Q: How can a small protein grip a surface where nonpolar side chains and exposed strand backbone lie among charged groups? That is the problem at this site on the 4Fe4S-binding SPASM domain-containing protein from Armatimonadota bacterium.

The target is: MDSQCEPFKCCTLCGSRWSGLERFVLDTELKVEGYQANFVDPDYGLFLVTHDIDGCGTTLAVWANDFRHLYTGPVYAERHTGQEHCTGRCLERNLVEACDAPCDMAWVRHVLQWLRRHELPPHLAAAAS

The starting minibinder, of 63 residues, is: NPVRFTLKELREVAKNPENSEIMKKTGLSYEEVKEIVKQAKDPDFIARLWRVLEERKLRLVFQ

Modelled complex:
């Protein structure tokens, strides 16, 4: 066991390390496979991400809350899951698209898009230009 | 069409295994139920569980 491994994430199979959240987001070898929603507390939902390299291929999970600072849009109080206008995406683990409803779950799905695109949002990326 | 179940339901089975409707519905053993309840806060466990549940046409819902 590597006692110096205190990065943002270590791969449970191959031992690859991501020193920080930004490196995790920007790594194009990580493929978002799913989102395990948490209807009690959206912060503790999980993003399911496959380490898509030869010699690995395992699926990792990370807490949605660790990525919250990527989101700068409106946050809503009402839960729309189960209502007529809800598309039901949060009920299907493999549906990873954003949600534009004014729902308290929507920010999580917007944050997930940065991870899917391997990009940092403007407020974090502006220092690089 | 996966069979859906919640952690709340599994916690009730762990407390009272003779009320086994969820175990019959899902095919999960009492030992599996206890392990899931014990480890549900570990994201690495959930990631490994995800594939097993998918193959068995089961869906764990966090409610």
């Amino acid at each position: 066991m590597d006692s110096q491994c205190e990065p943002f994430k270590c791969c449970t199979l191959c031992g690859s390390r991501w020193s920080g959240l930004e490196r995790f987001v920007l790594d194009t070898e990580l493929k978002v496979e799913g989102y395990q929603a948490n209807f009690v507390d959206p912060d503790y939902g999980l993003f399911l991400v496959t380490h898509d390299i030869d010699g690995c291929g395992t699926t990792l999970a990370v807490w949605a809350n660790d990525f919250r600072h990527l989101y700068t849009g409106p946050v809503y109080a009402e839960r729309h899951t189960g209502q007529e206008h809800c598309t039901g995406r949060c009920l299907e683990r493999n549906l990873v698209e954003a949600c534009d409803a004014p729902c308290d779950m929507a920010w999580v799905r917007h944050v997930l898009q940065w991870l899917r695109r391997h990009e940092l949002p403007p407020h974090l990326a502006a220092a690089a230009s | 069409n996966p069979v859906r179940f919640t952690l709340k339901e599994l916690r009730e089975v762990a407390k009272n295994p003779e009320n086994s409707e969820i175990m019959k519905k899902t095919g999960l053993s009492y030992e599996e139920v206890k392990e899931i309840v014990k480890q549900a806060k570990d994201p690495d466990f959930i990631a490994r569980l995800w594939r097993v549940l998918e193959e068995r046409k089961l869906r764990l819902v966090f409610q």

A: A binder must cover the nonpolar patches while giving buried polar groups new partners. All structures and binding effects here come from computed models of the complex, not from measurements.

Q: The first design changes binder A to T at position 47, R to M at 59 and Q to Y at 63. In helix 4, A47 contacts target L60 and A61; in strand 2, R59 contacts target L91, E92 and R93; terminal Q63 meets target F39. Does it bind less or more avidly?

A: Less avidly, by prediction, so the start remains the current lead. No reliable pose emerges to explain why.

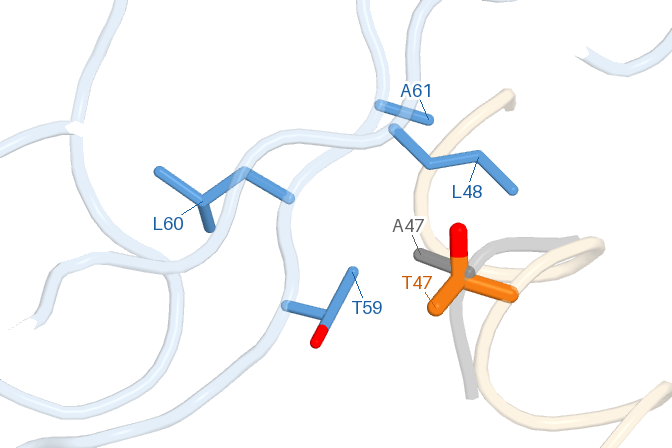
A to T at 47 near target L60 and A61, with the old side chain gray, the new orange and target residues blue. The close-ups each come from a single predicted structure, whose polar contacts are dashed; the discussion ignores those that don't recur across predictions.

Q: Take R to Y at 4, E to K at 18 and V to I at 52. Only R4, in strand 1, has steady contacts, with target L91 and E92. Would dropping this design mean missing a better binder?

A: Yes, predicted binding is far better, and it becomes the current lead. Y4 hydrogen-bonds to target E92, and binder R51 to target T50, while R59 loses its salt bridge. Tyrosine may suit this spot, but its contribution is not isolated.

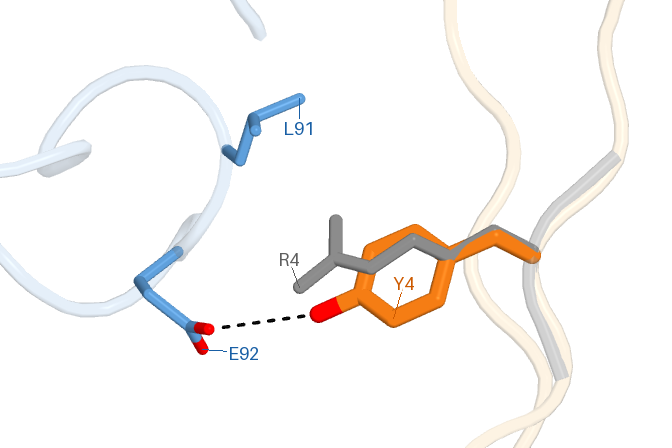
R to Y at 4 beside target L91 and E92.

Q: Rate Y to H at 4 with W to K at 50 for affinity. Y4 bonds to target E92; W50, in helix 4, lies against target E33, L48 and R93.

A: Strongly negative, the models suggest. The binder shifts, H4 has no steady partner and K50 meets target Q36. Lysine probably cannot replace the broad indole surface.

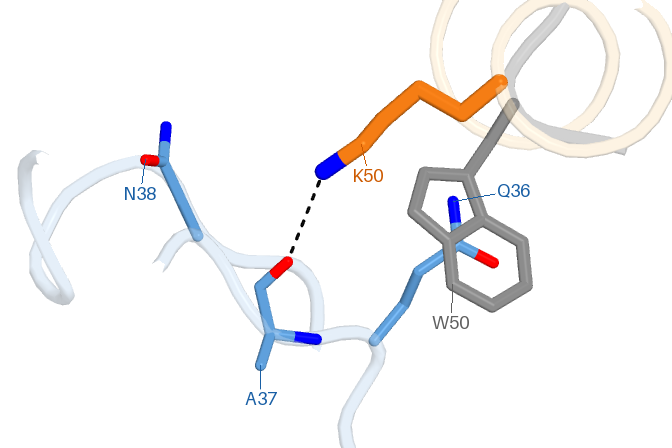
W to K at 50 near target Q36, with the old binder overlaid on the new pose.

Q: Does M to L at 23, in helix 2, with A to M at 40, in a loop, favour binding? Neither original residue steadily contacts the target.

A: It greatly favours predicted binding, and both replacements join the current lead. L23 has no steady contact and M40 only grazes target W63, but binder I46 now reaches that tryptophan and W50 reaches target G34. The benefit may be indirect, through the seating of helix 4.

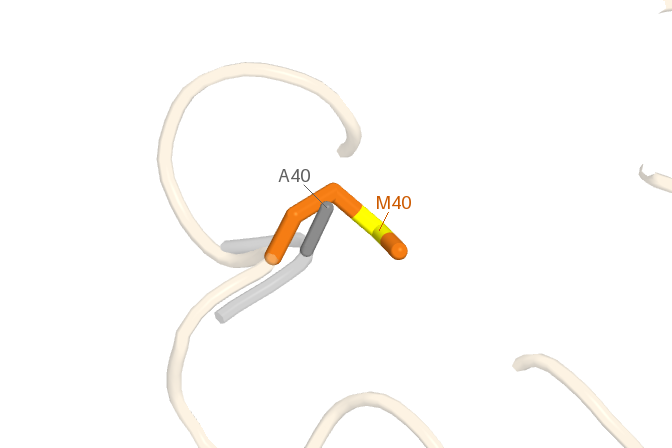
A to M at 40, with no target residue close enough to draw.

Q: What is the net effect of L to Q at 53 and F to V at 62? Helical L53 grazes target R93; F62, in the tail, rests on target Q36, N38 and L46 and pairs with the F39 backbone.

A: A large predicted loss. Q53 makes only glancing contacts. V62 keeps the backbone bond but loses target Q36 and L46, suggesting that the ring's reach matters.

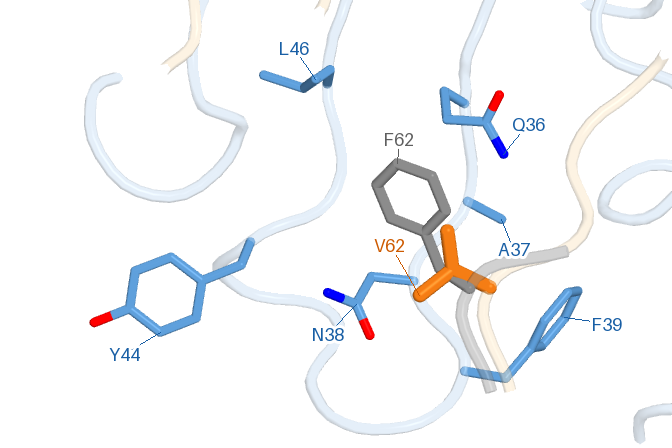
F to V at 62 near target Q36, N38 and L46.

Q: In helix 4, consider I to T at 46, A to I at 47 and R to Q at 51. The originals touch target L46 and W63, L60 and A61, and T59, respectively. Is binding less or more avid?

A: Far less avid in the prediction, with no dependable pose. Isoleucine might crowd the target strand where alanine fits, though the other replacements could also hurt.

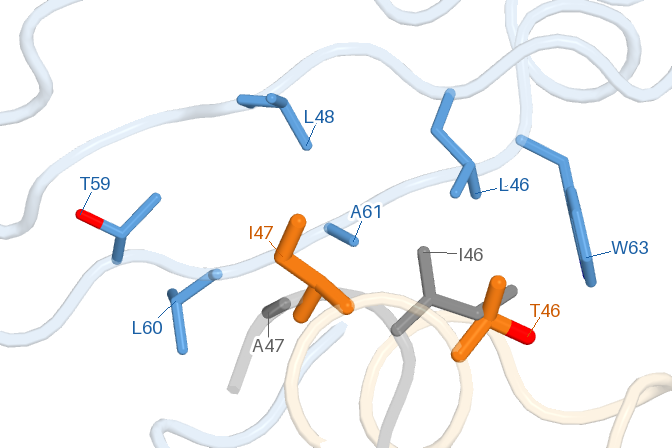
A to I at 47 and I to T at 46 near target L46, A61 and W63.

Q: Would I miss a better binder by skipping K to E at 41 with F to L at 62? Loop residue K41 brushes target W63; F62 covers target Q36, N38 and L46.

A: No, predicted binding declines sharply. E41 still brushes the tryptophan, but L62 misses target L46, and binder I46 and W50 lose contacts. Being nonpolar may not suffice at 62.

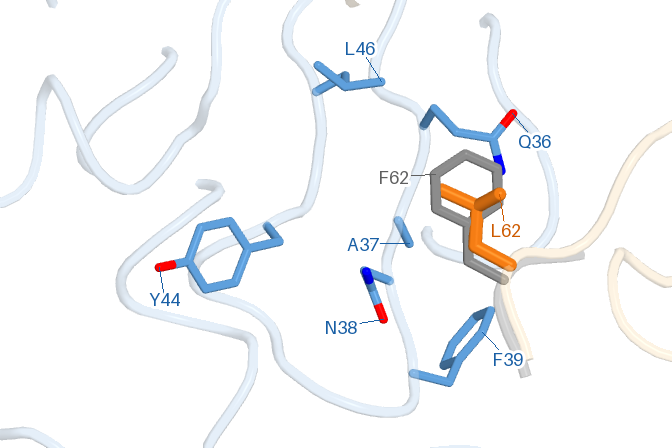
F to L at 62 near target Q36, N38 and L46.

Q: Rate K to E at 41, R to F at 51 and F to Y at 62. K41 skims target W63, R51 hydrogen-bonds to target T59, and F62 pairs with target F39.

A: Very negative for modelled affinity. E41 changes little, but the binder shifts, putting F51 against target R93 and Y62 against target Y44 and W63. Either the lost arginine bond or the added hydroxyl could be responsible.

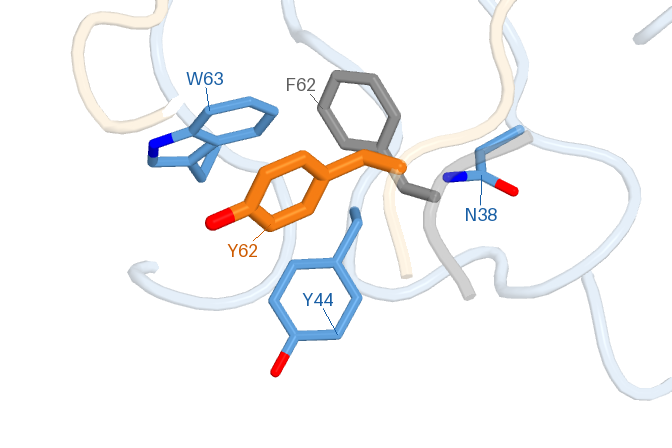
F to Y at 62 near target Y44 and W63, with the old binder overlaid on the new pose.

Q: Do D to S at 44, L to R at 58 and F to V at 62 favour binding? Helical D44 salt-bridges target K9, strand residue L58 grazes target R93, and F62 reaches target L46.

A: They strongly disfavour predicted binding, and the pose is uncertain. Removing a salt bridge, adding positive charge near an arginine and losing the ring are all plausible costs.

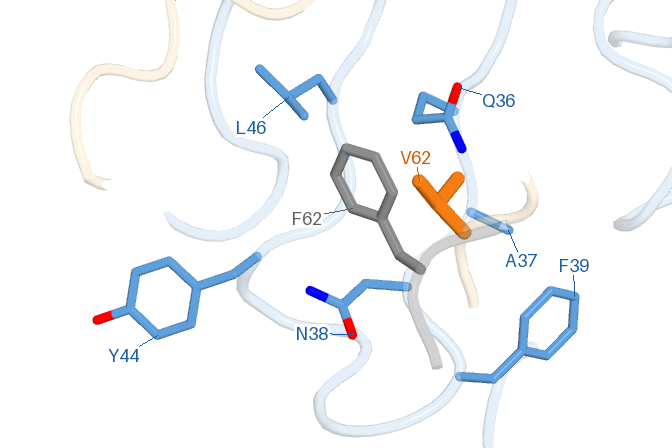
F to V at 62 near target N38 and L46, overlaid on the earlier pose.

Q: What is the net effect of D to R at 44, R to Y at 51 and E to W at 54? These helix 4 residues bond to target K9, T59 and R93, respectively.

A: A large computed loss, without a trustworthy pose. Both acids facing positive target residues are gone, which probably spoils the charge match.

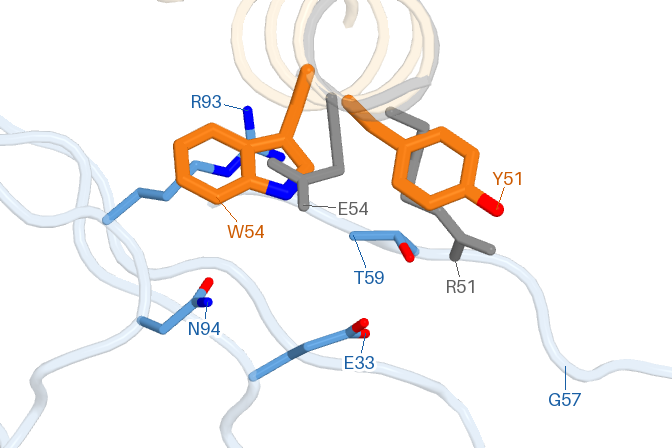
R to Y at 51 and E to W at 54 near target T59 and R93, overlaid on the earlier pose.

Q: Is binding less or more avid with K to Q at 41, E to D at 54 and R to K at 59? K41 skims target W63; E54 salt-bridges target R93, which R59 also lies against.

A: Much less avid, as modelled. Q41 still skims, and K59 gains a salt bridge to target E92, but D54 hardly reaches target R93. Aspartate may be too short.

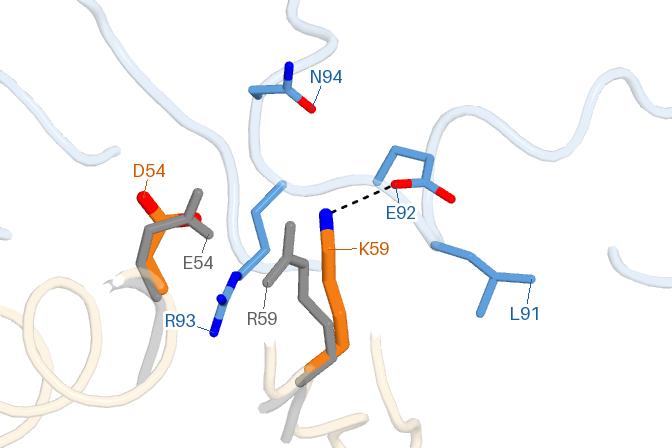
R to K at 59 and E to D at 54 near target E92 and R93.

Q: Consider A to V at 47 with E to M at 54. A47 sits against target L60 and A61; E54 pairs with target R93. Would omitting this design sacrifice a better binder?

A: No, expected binding falls steeply. The binder moves, with V47 just brushing target L48 and A61 and M54 lacking a steady partner. Added bulk and lost charge may both contribute.

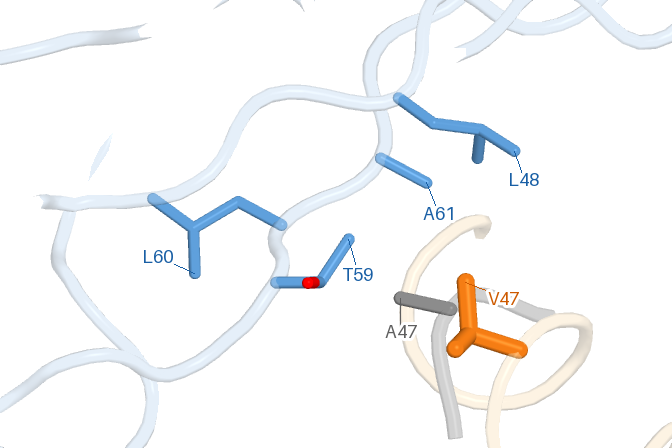
A to V at 47 near target L48, L60 and A61.

Q: Rate Y to F at 4 with P to L at 43. Y4 bonds to target E92; P43, early in helix 4, nestles against target A61 and W63.

A: Strongly negative for predicted affinity, with no settled pose. Phenylalanine lacks the bonding hydroxyl and leucine lacks proline's compact rigidity; either could matter.

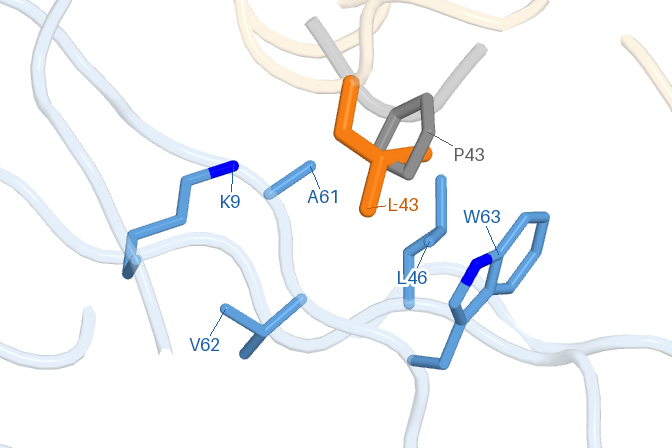
P to L at 43 near target A61 and W63.

Q: Does M to A at 40 with K to G at 41 favour binding? Both original residues lightly touch target W63.

A: It heavily disfavours modelled binding. G41 keeps a light touch, A40 does not, and the contacts of I46 with target W63 and W50 with target G34 vanish. This fits an indirect role for M40, although glycine's flexibility could also unsettle the loop.

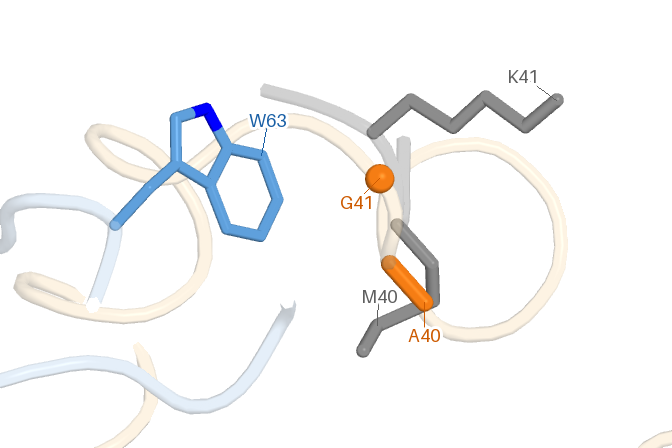
K to G at 41 and M to A at 40 near target W63.

Q: What is the net effect of R to Q at 51 and F to R at 62? R51 bonds to target T59; F62 covers target Q36, N38 and L46.

A: A large predicted loss. Q51 only grazes target R93. R62 salt-bridges target D43 in a shifted pose, but binder I46 and A47 lose packing, which the new charge pair apparently cannot repay.

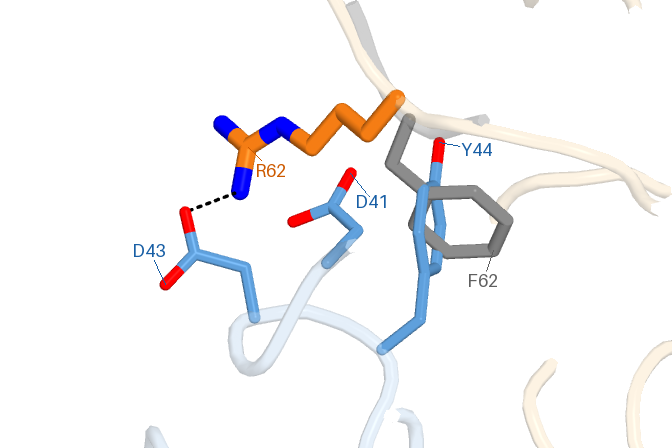
F to R at 62 near target D41, D43 and Y44, with the old binder overlaid on the new pose.

Q: Take R to K at 51, L to I at 60 and F to P at 62. R51 bonds to target T59, while the backbones of L60 and F62 bond to target Q36 and F39. Less or more avid?

A: Far less avid, by prediction, and no clear pose forms. Proline has no amide hydrogen, so it may disrupt the backbone pairing.

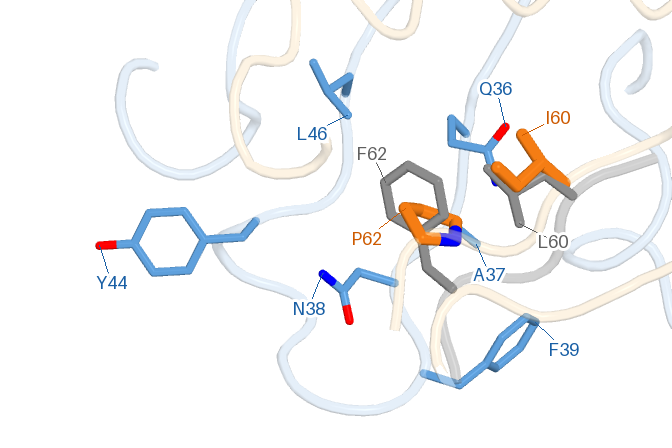
F to P at 62 and L to I at 60 near target Q36 and F39, overlaid on the earlier pose.

Q: Would I miss a better binder by dropping P to Y at 43, W to Q at 50 and F to N at 62? Their target contacts include W63, L48 and L46, respectively.

A: No, computed binding is far weaker, with no reliable placement. Trading two aromatic rings for amides probably removes much of the nonpolar contact.

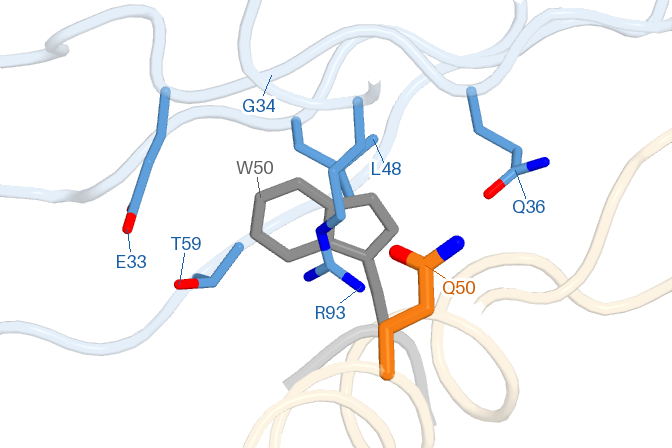
W to Q at 50 near target E33, L48 and R93, overlaid on the earlier pose.

Q: Rate Y to F at 4, P to Y at 43 and F to Y at 62. Y4 bonds to target E92, P43 meets target A61 and W63, and F62 reaches target L46.

A: Very negative for expected affinity. The pose is unresolved, so contacts cannot explain it, though tyrosine may be too bulky at 43.

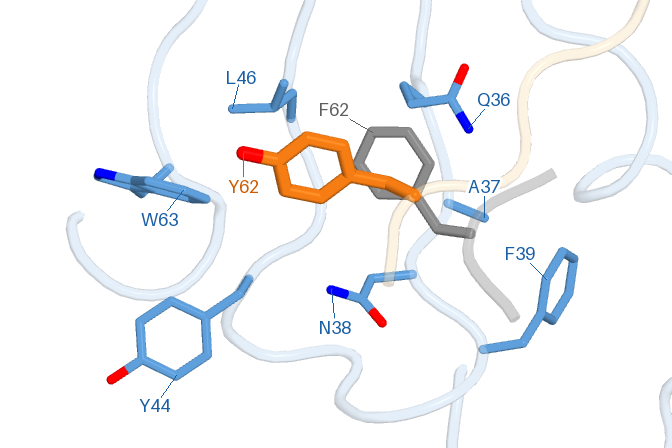
F to Y at 62 near target N38, Y44 and L46.

Q: Does Y to L at 4 with R to M at 59 favour binding? Y4 bonds to target E92; R59 lies against target R93 despite their like charges.

A: It strongly disfavours predicted binding. Neither new residue holds a contact, and helix 4 slips. This charged target loop seems to prefer polar partners.

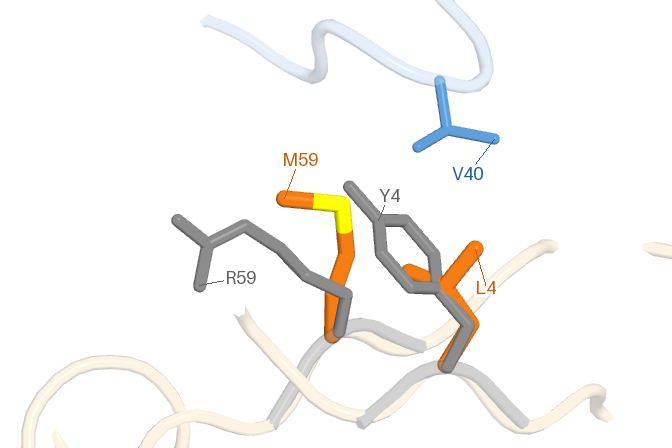
R to M at 59 and Y to L at 4 with target V40, the old binder overlaid on the new pose.

Q: Which design is best overall?

A: The current lead, with a confidently modelled interface and far better predicted binding than the start. It carries R to Y at 4, E to K at 18, M to L at 23, A to M at 40 and V to I at 52.

Its sequence is: NPVYFTLKELREVAKNPKNSEILKKTGLSYEEVKEIVKQMKDPDFIARLWRILEERKLRLVFQ

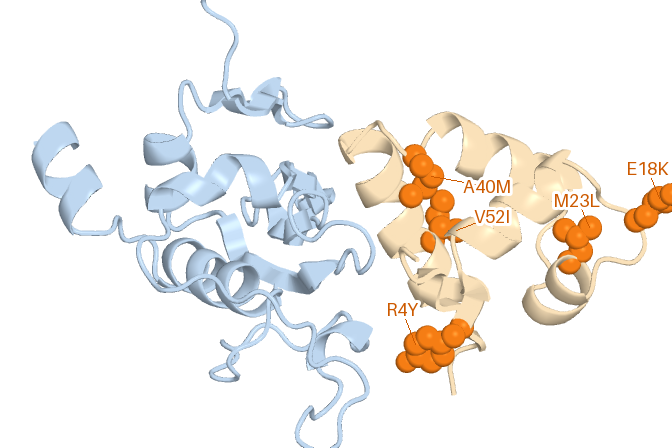
The final complex, with the target pale blue, the binder pale orange and side chains that differ from the start as orange spheres.

Q: What does this target want from a binder?

A: Replacements come in groups, so individual roles are inferred. Along helix 4, the predictions favour compact P43 and A47 against the target strand, nonpolar I46 and a broad ring at W50. Around these, D44 and E54 pair with target K9 and R93, and R51 bonds to target T59. In the tail, they favour phenylalanine at 62, with backbone bonds from 60 and 62 to target Q36 and F39. Y4 and R59 suit the loop bearing target E92 and R93, while L23 and M40 together appear to help indirectly.

The predictions argue against enlarging 43 or 47, removing or shortening the acids, replacing W50 or F62, and gaining a salt bridge at the expense of existing packing.